Interviewer: This site on a DUF4177 domain-containing protein from Ruminococcus poses a mixed chemical problem: its loops carry leucine and tyrosines, while its strands carry charged side chains. A 94-residue minibinder has to accommodate both.

The target sequence is: MKYRYLRFVKGLGGIYYYKNDGVKKAPREAINEMAAQGYRYVGNVPVKTGYYGSLTEYDMIFEKIAD

The starting binder is: SLKEIRLKRKVKIAMKKLRKIVKILKKMSSSDAKILLRKVYDFMDYLDQVYETGEVSDDELNDTLNSIESLKNDPNLRPLVEELQRLVRMFIGQ

The two are predicted to dock like this:
Amino acid sequence: MKYRYLRFVKGLGGIYYYKNDGVKKAPREAINEMAAQGYRYVGNVPVKTGYYGSLTEYDMIFEKIAD
Amino acid sequence: SLKEIRLKRKVKIAMKKLRKIVKILKKMSSSDAKILLRKVYDFMDYLDQVYETGEVSDDELNDTLNSIESLKNDPNLRPLVEELQRLVRMFIGQ
Repeated sequence: MKYRYLRFVKGLGGIYYYKNDGVKKAPREAINEMAAQGYRYVGNVPVKTGYYGSLTEYDMIFEKIAD
Repeated sequence: SLKEIRLKRKVKIAMKKLRKIVKILKKMSSSDAKILLRKVYDFMDYLDQVYETGEVSDDELNDTLNSIESLKNDPNLRPLVEELQRLVRMFIGQ
């Protein structure tokens, strides 16, 4: 299939991070690491909002780069 | 597990107290009261995550304690800041 999704959550400091195997990754780190694996960043999908309407979770979408 | 049950109970207790703090802060108009209200909402959002995941970050909790310390300079906010800090400390070391 063509797409991968990485779930990002909002930390208490307002910084979003992806959790993988206990390691937190920032959005830029995830984009660069996925690019190294042959995936292109496509965009984000909102998943969850919090008590004051802010985005608390989103999915970052990637697609495999075909030759 | 018994650890997960105790953590979920802590979240429920803290959320009740946080909602009371929100009601008080909403009646206040100072810019510092609005800053504190946002911090309370951020912590409530975080506790919803803790309830689902069972995972707590001591570093983020300690950063939160430090980020609101200067708000104690306002005597009208000080008891609310102290209560928020007490509630945050309930989760350190879990």

How do they meet?

Designer: The structures and binding effects here are all model predictions, so experiments might show something different. The binder's second helix supplies most contacts, especially with target Tyr51 and Tyr52, while its third reaches target Leu12 and Lys24. Each step changes the incumbent, meaning the best design so far.

Interviewer: Does combining R38I, D42Y and E55Y strengthen the binder's hold on the target?

Designer: No, predicted binding gets weaker. In helix 2, binder Arg38 rests against target Tyr52 and binder Asp42 hydrogen-bonds to it; the binder's loop residue Glu55 has no steady contact. The variant cannot be placed reliably, and no single change can be blamed.

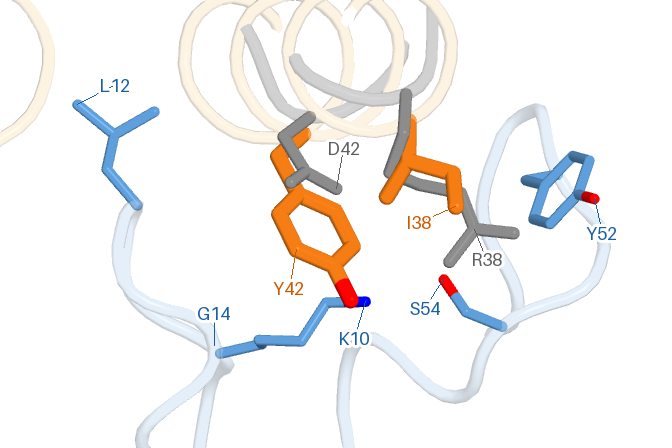
D42Y and R38I near target Lys10, Leu12 and Tyr52, with old side chains gray, new ones orange and target residues blue. These views use one predicted model apiece and draw its polar contacts as dashes; the text goes by what most predictions agree on, which may be fewer bonds.

Interviewer: Is binding preserved, improved or reduced following D42W alone?

Designer: Reduced, in the prediction, with no dependable bound arrangement. Tryptophan removes the carboxylate that bonds to target Tyr52 and adds considerable bulk; either could be the trouble.

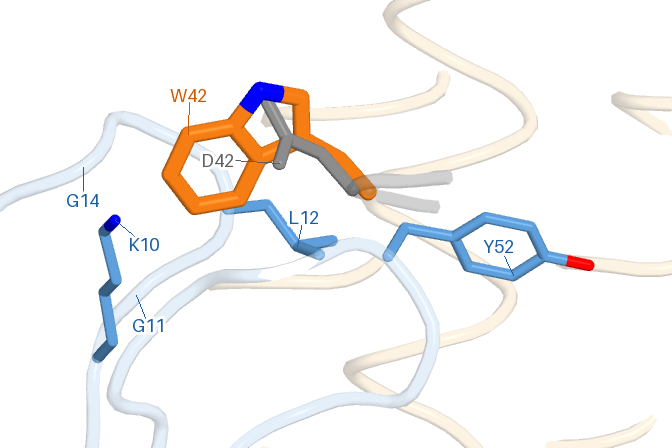
D42W beside target Lys10, Leu12 and Tyr52.

Interviewer: If the Q49R variant were built, would it beat the incumbent?

Designer: Most likely, yes; it is predicted to bind better and becomes the incumbent. In helix 2, arginine keeps glutamine's hydrogen bond to the backbone of target Lys10 and adds packing against target Val9, plausibly through its longer reach. Binder Glu60 also gains a hydrogen bond to target Tyr17.

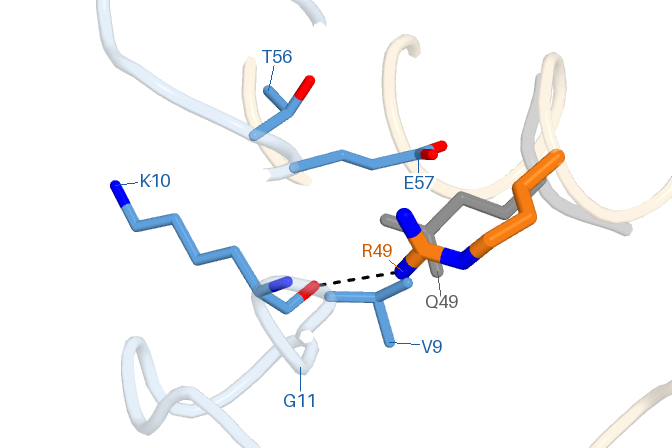
Q49R with target Val9, Lys10 and Glu57.

Interviewer: Does R38W give the target a stronger partner?

Designer: No, a weaker one, as modelled. Tryptophan lies against target Tyr52 as arginine does, and binder Asp42 even gains a salt bridge to target Lys10. These contacts don't explain the decline.

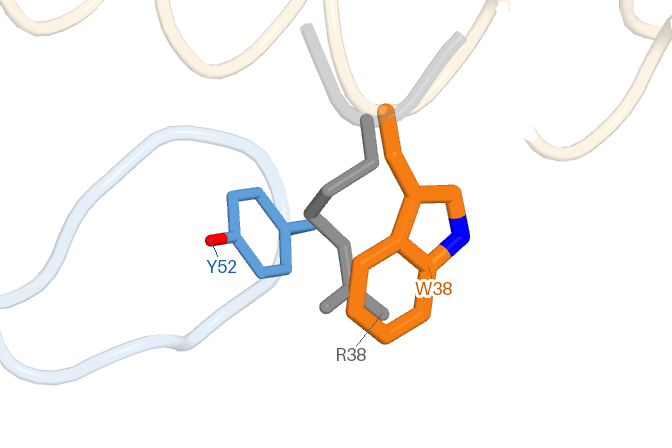
R38W beside target Tyr52.

Interviewer: True or false: D42S, F43Y and L61R together would cost some binding.

Designer: True, and the predicted loss is large. In the incumbent, binder Asp42 bonds to target Tyr52, while binder Phe43 in helix 2 leans on target Leu12 and binder Leu61 in helix 3 grazes it. The variant has no trustworthy placement, and the effects of a shortened side chain, an added hydroxyl and a new positive charge cannot be separated.

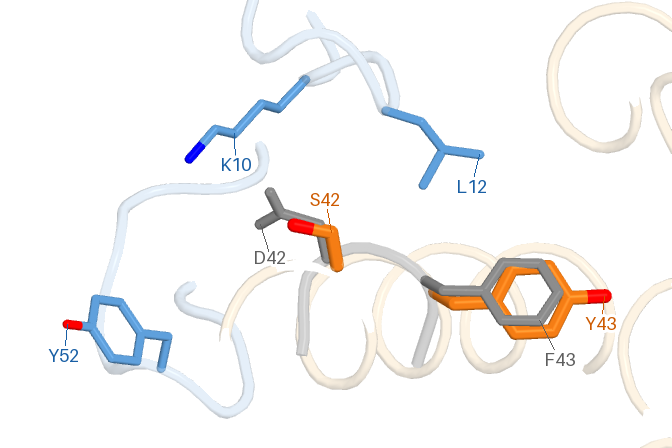
D42S and F43Y near target Lys10, Leu12 and Tyr52.

Interviewer: True or false: R38V makes this a weaker binder.

Designer: False; computed binding barely shifts, and the incumbent keeps Arg38. Valine still sits against target Tyr52, and binder Asp42 gains a salt bridge to target Lys10. Arginine's charge therefore seems dispensable here, although compact valine is tolerated better than bulky tryptophan.

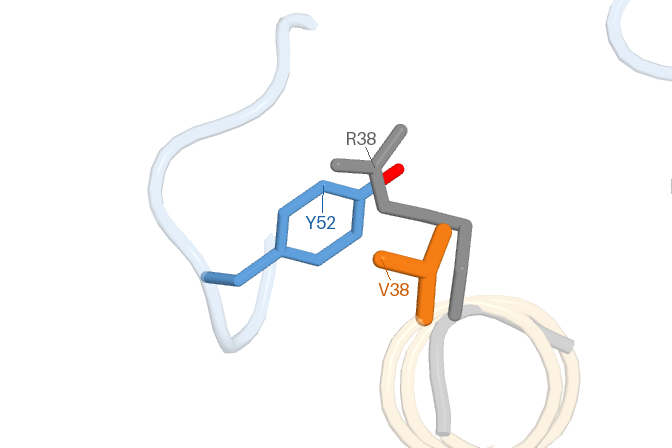
R38V next to target Tyr52.

Interviewer: Does M44W strengthen binding?

Designer: No, modelled binding weakens. Both side chains contact target Tyr51 from helix 2, but with tryptophan, binder Met15 in helix 1 loses its packing on that ring, and binder Asp48 loses both its packing and its hydrogen bond there. The rigid indole probably disrupts an arrangement that flexible methionine allows.

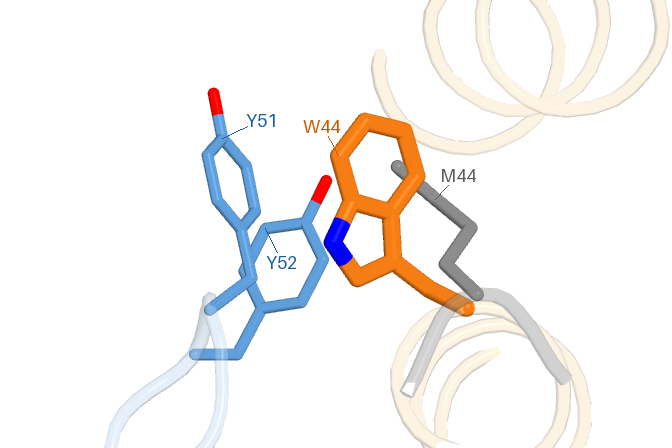
M44W with target Tyr51 and Tyr52.

Interviewer: After S57D, is binding preserved, improved or reduced?

Designer: Improved, by prediction, so the change is carried forward. Serine, in the binder loop before helix 3, only brushes target Lys24, whereas aspartate forms a salt bridge with it. Putting a negative charge beside that lysine is the likely benefit.

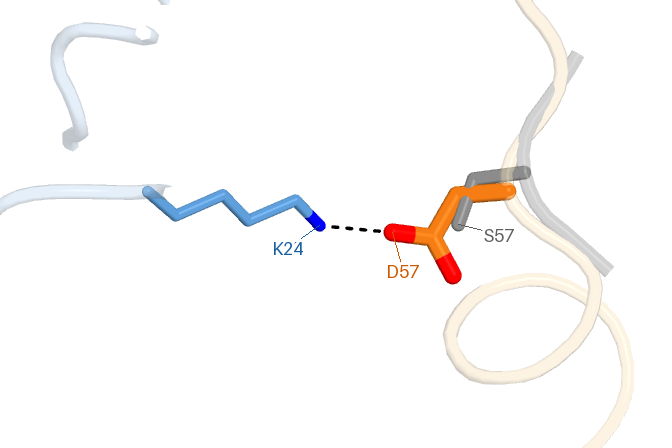
S57D beside target Lys24.

Interviewer: Would an E60R variant, once built, outdo the incumbent?

Designer: Probably not; it is expected to fall far short. Binder Glu60 in helix 3 fits against target Gly11 and Leu12 and pairs with target Lys24. With arginine, no convincing complex emerges. Reversing the charge plausibly turns attraction to that lysine into repulsion.

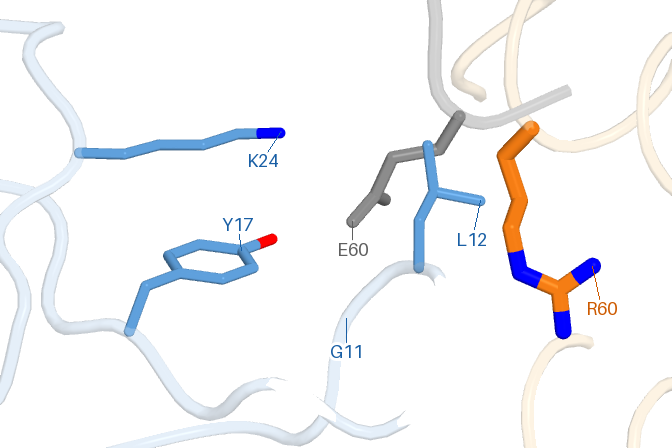
E60R among target Gly11, Leu12, Tyr17 and Lys24.

Interviewer: Could you tell me whether E55D, D63T and T64I together give the target a stronger partner?

Designer: Yes, a stronger predicted partner, and all three enter the incumbent. Binder Glu55 by now has a salt bridge to target Lys19, which aspartate retains. In helix 3, binder Thr63 lightly touches target Leu12 and Gly13, where aspartate has no steady contact, and binder Ile64 packs against that leucine, which threonine only skims.

Binder Asp57 also gains a bridge to target Lys19, while binder Glu60 stops packing against target Leu12. Better nonpolar cover and charge pairing may both contribute, but no change is isolated.

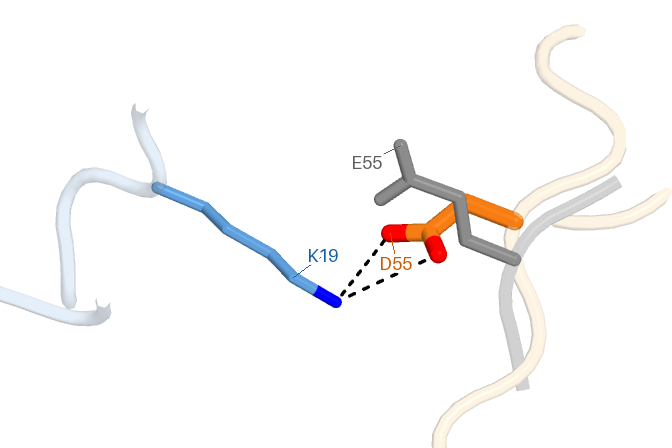
E55D beside target Lys19.

Interviewer: True or false: K39L, R49M and E60I would sacrifice some binding.

Designer: True, much of the computed binding is lost. Binder Lys39 in helix 2 merely grazes target Leu12, but binder Arg49 now pairs with target Glu57, and binder Glu60 bonds to the target's Leu12 backbone and Lys24. Nonpolar side chains cannot replace those polar links, which may be why the variant finds no reliable fit.

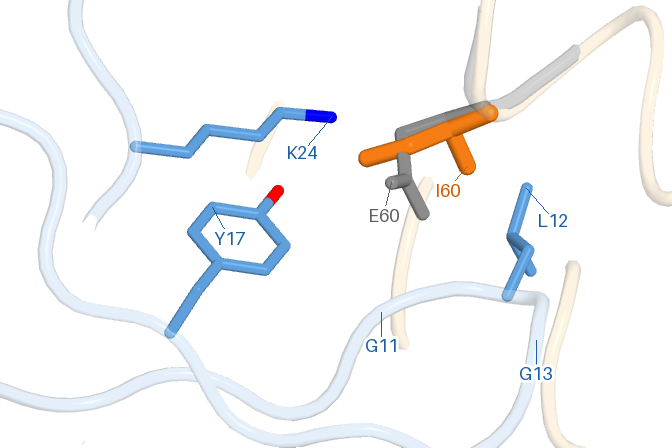
E60I near target Leu12, Tyr17 and Lys24, with the variant laid onto the earlier design's pose.

Interviewer: True or false: R38K, F43A and E60R make a weaker binder.

Designer: True, far weaker in the prediction. Binder Arg38 contacts target Tyr52 and binder Phe43 just reaches target Leu12; where their replacements sit is uncertain. The charge reversal facing target Lys24 could suffice, since E60R alone also does badly, though the others may contribute.

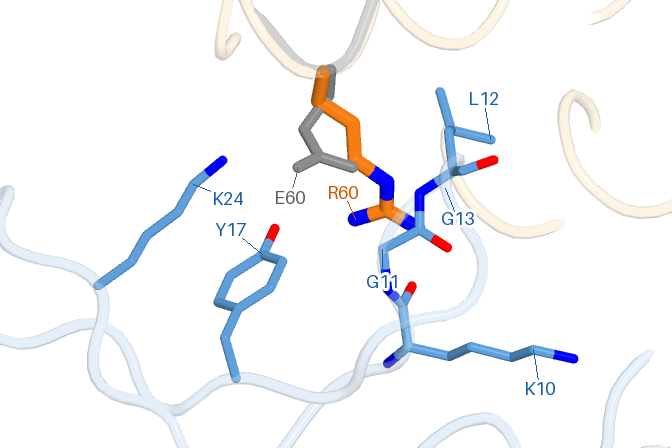
E60R near target Lys10, Leu12, Tyr17 and Lys24, with the variant superimposed on the earlier pose.

Interviewer: Does I21L strengthen binding?

Designer: No, predicted binding stays about the same, and the incumbent stands. Neither side chain at this helix 1 position makes steady contact with the target, so exchanging similar hydrocarbons presumably matters little.

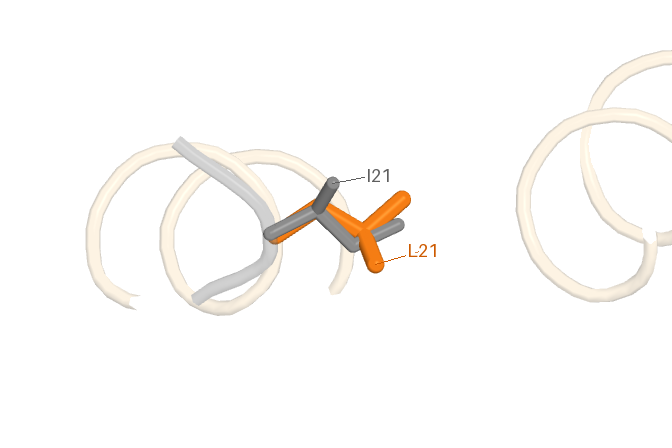
I21L, with no target residue close enough to be drawn.

Interviewer: Does D48M leave binding preserved, improved or reduced?

Designer: Reduced, as computed. Binder Asp48 in helix 2 both hydrogen-bonds to target Tyr51 and rests against it; methionine hardly reaches it. Binder Asp45 also loses its packing on that ring. A new salt bridge from binder Glu52 to target Lys48 apparently cannot compensate. Tyrosine has a polar hydroxyl, so a greasier neighbor need not suit it.

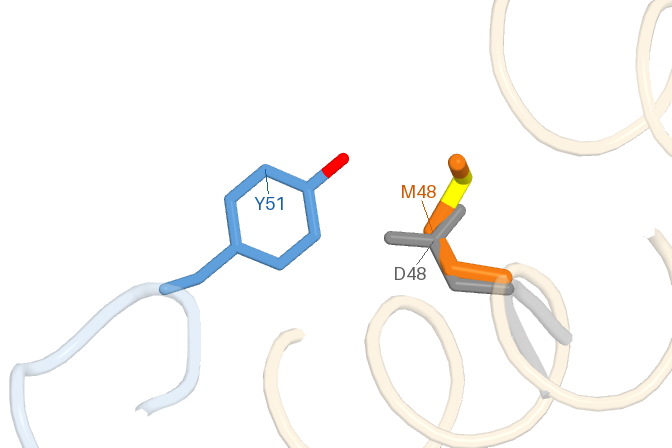
D48M beside target Tyr51.

Interviewer: Assuming a variant with Y41N, Y46Q and E60A were built, would it beat the incumbent?

Designer: Probably not; its predicted binding is far poorer, and its position unresolved. In helix 2, binder Tyr41 lies against target Tyr51 and Tyr52, and binder Tyr46 against target Leu12. Both binder rings disappear along with the carboxylate that pairs with target Lys24, so several losses could share responsibility.

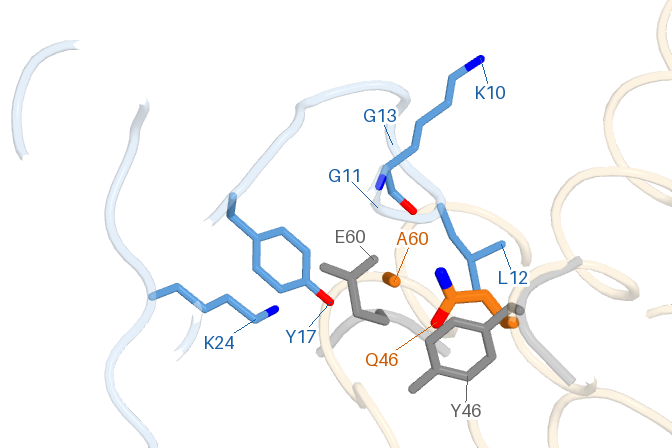
E60A and Y46Q near target Leu12, Tyr17 and Lys24, with the variant overlaid on the earlier pose.

Interviewer: Would R38F, K39Q and D42G offer the target a stronger partner?

Designer: No, a much weaker one, by prediction. Phenylalanine maintains contact with target Tyr52, and glutamine loses lysine's faint touch on target Leu12. Glycine just brushes that leucine and gives up the hydrogen bond to target Tyr52, although binder Glu60 gains one to target Tyr17. The missing bond and glycine's tendency to destabilize helices are plausible causes, neither isolated here.

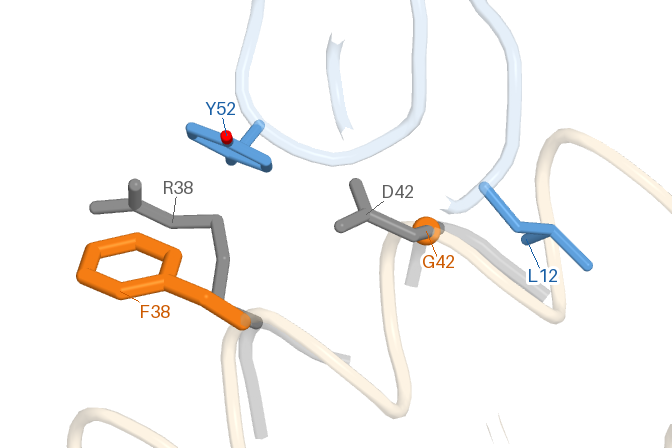
R38F and D42G with target Leu12 and Tyr52.

Interviewer: True or false: R49Q would cost the binder some binding.

Designer: True, modelled binding drops. Glutamine still touches target Val9, but lacks arginine's salt bridge to target Glu57 and, in this design, the hydrogen bond to the target's Lys10 backbone. That suggests arginine offers more than packing alone.

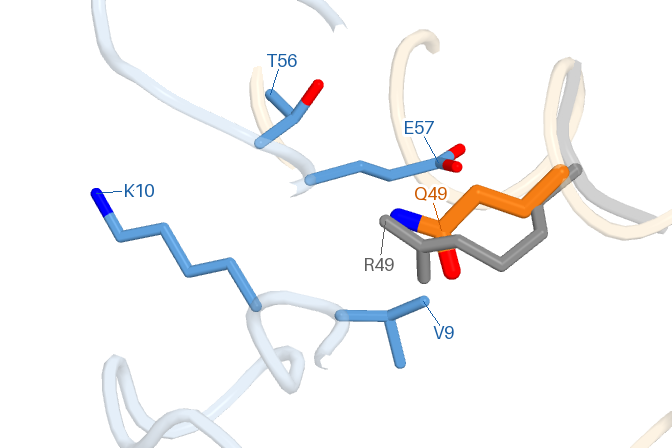
R49Q with target Val9, Lys10 and Glu57.

Interviewer: True or false: M15F, R38F and D45F weaken the binder's grip.

Designer: True, the expected weakening is large, and no bound position is credible. Binder Met15 and Arg38 contact target Tyr51 and Tyr52 respectively. Binder Asp45 in helix 2 nestles against target Gly50, Tyr51 and Thr56 and bonds to that tyrosine's backbone. A phenyl ring cannot make that bond and may crowd the spot, but the other changes could matter too.

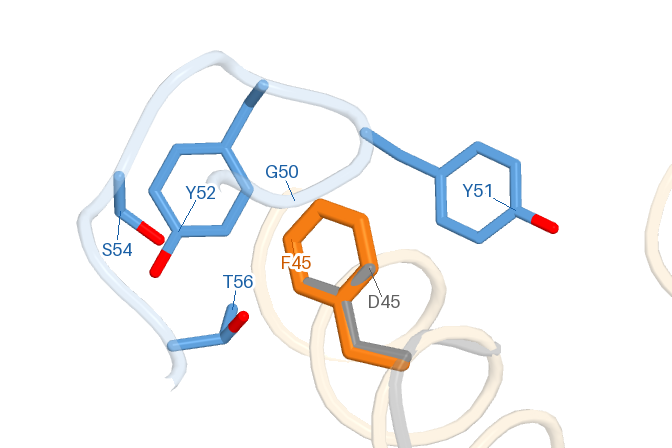
D45F near target Gly50, Tyr51 and Thr56, with the variant placed on the earlier pose.

Interviewer: Which design comes out best overall?

Designer: The one carrying Q49R, E55D, S57D, D63T and T64I. It is predicted to bind far better than the start, with a confidently modelled interface.

Its sequence is: SLKEIRLKRKVKIAMKKLRKIVKILKKMSSSDAKILLRKVYDFMDYLDRVYETGDVDDDELNTILNSIESLKNDPNLRPLVEELQRLVRMFIGQ

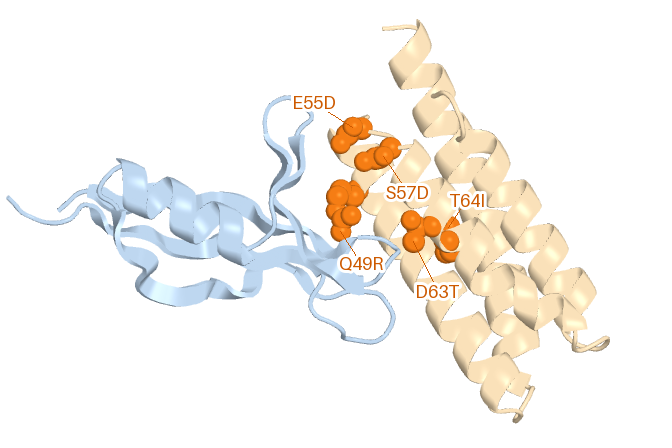
The whole final complex, with the target pale blue, the binder pale orange and side chains that differ from the start as orange spheres.

Interviewer: So what does this target want from a binder?

Designer: Around target Tyr51 and Tyr52, the predictions favor packing from binder Met15, Tyr41 and Met44, together with hydrogen bonds from the binder's short acids Asp42, Asp45 and Asp48. Binder position 38 accepts arginine or valine. At binder position 49, they favor a long, positive arginine that reaches target Val9, the Lys10 backbone and Glu57.

They also favor acids at binder positions 55, 57 and 60, facing target Lys19 and Lys24, and nonpolar surface from binder Tyr46 and Ile64 against target Leu12. Support for binder positions 15, 41, 45, 46, 55 and 64 comes only from contacts and grouped changes, so it is less certain.

On the binder, the predictions argue against a positive charge at 60, tryptophan at 38, 42 or 44, and trading a hydrogen-bonding acid for a greasy side chain, as at 48.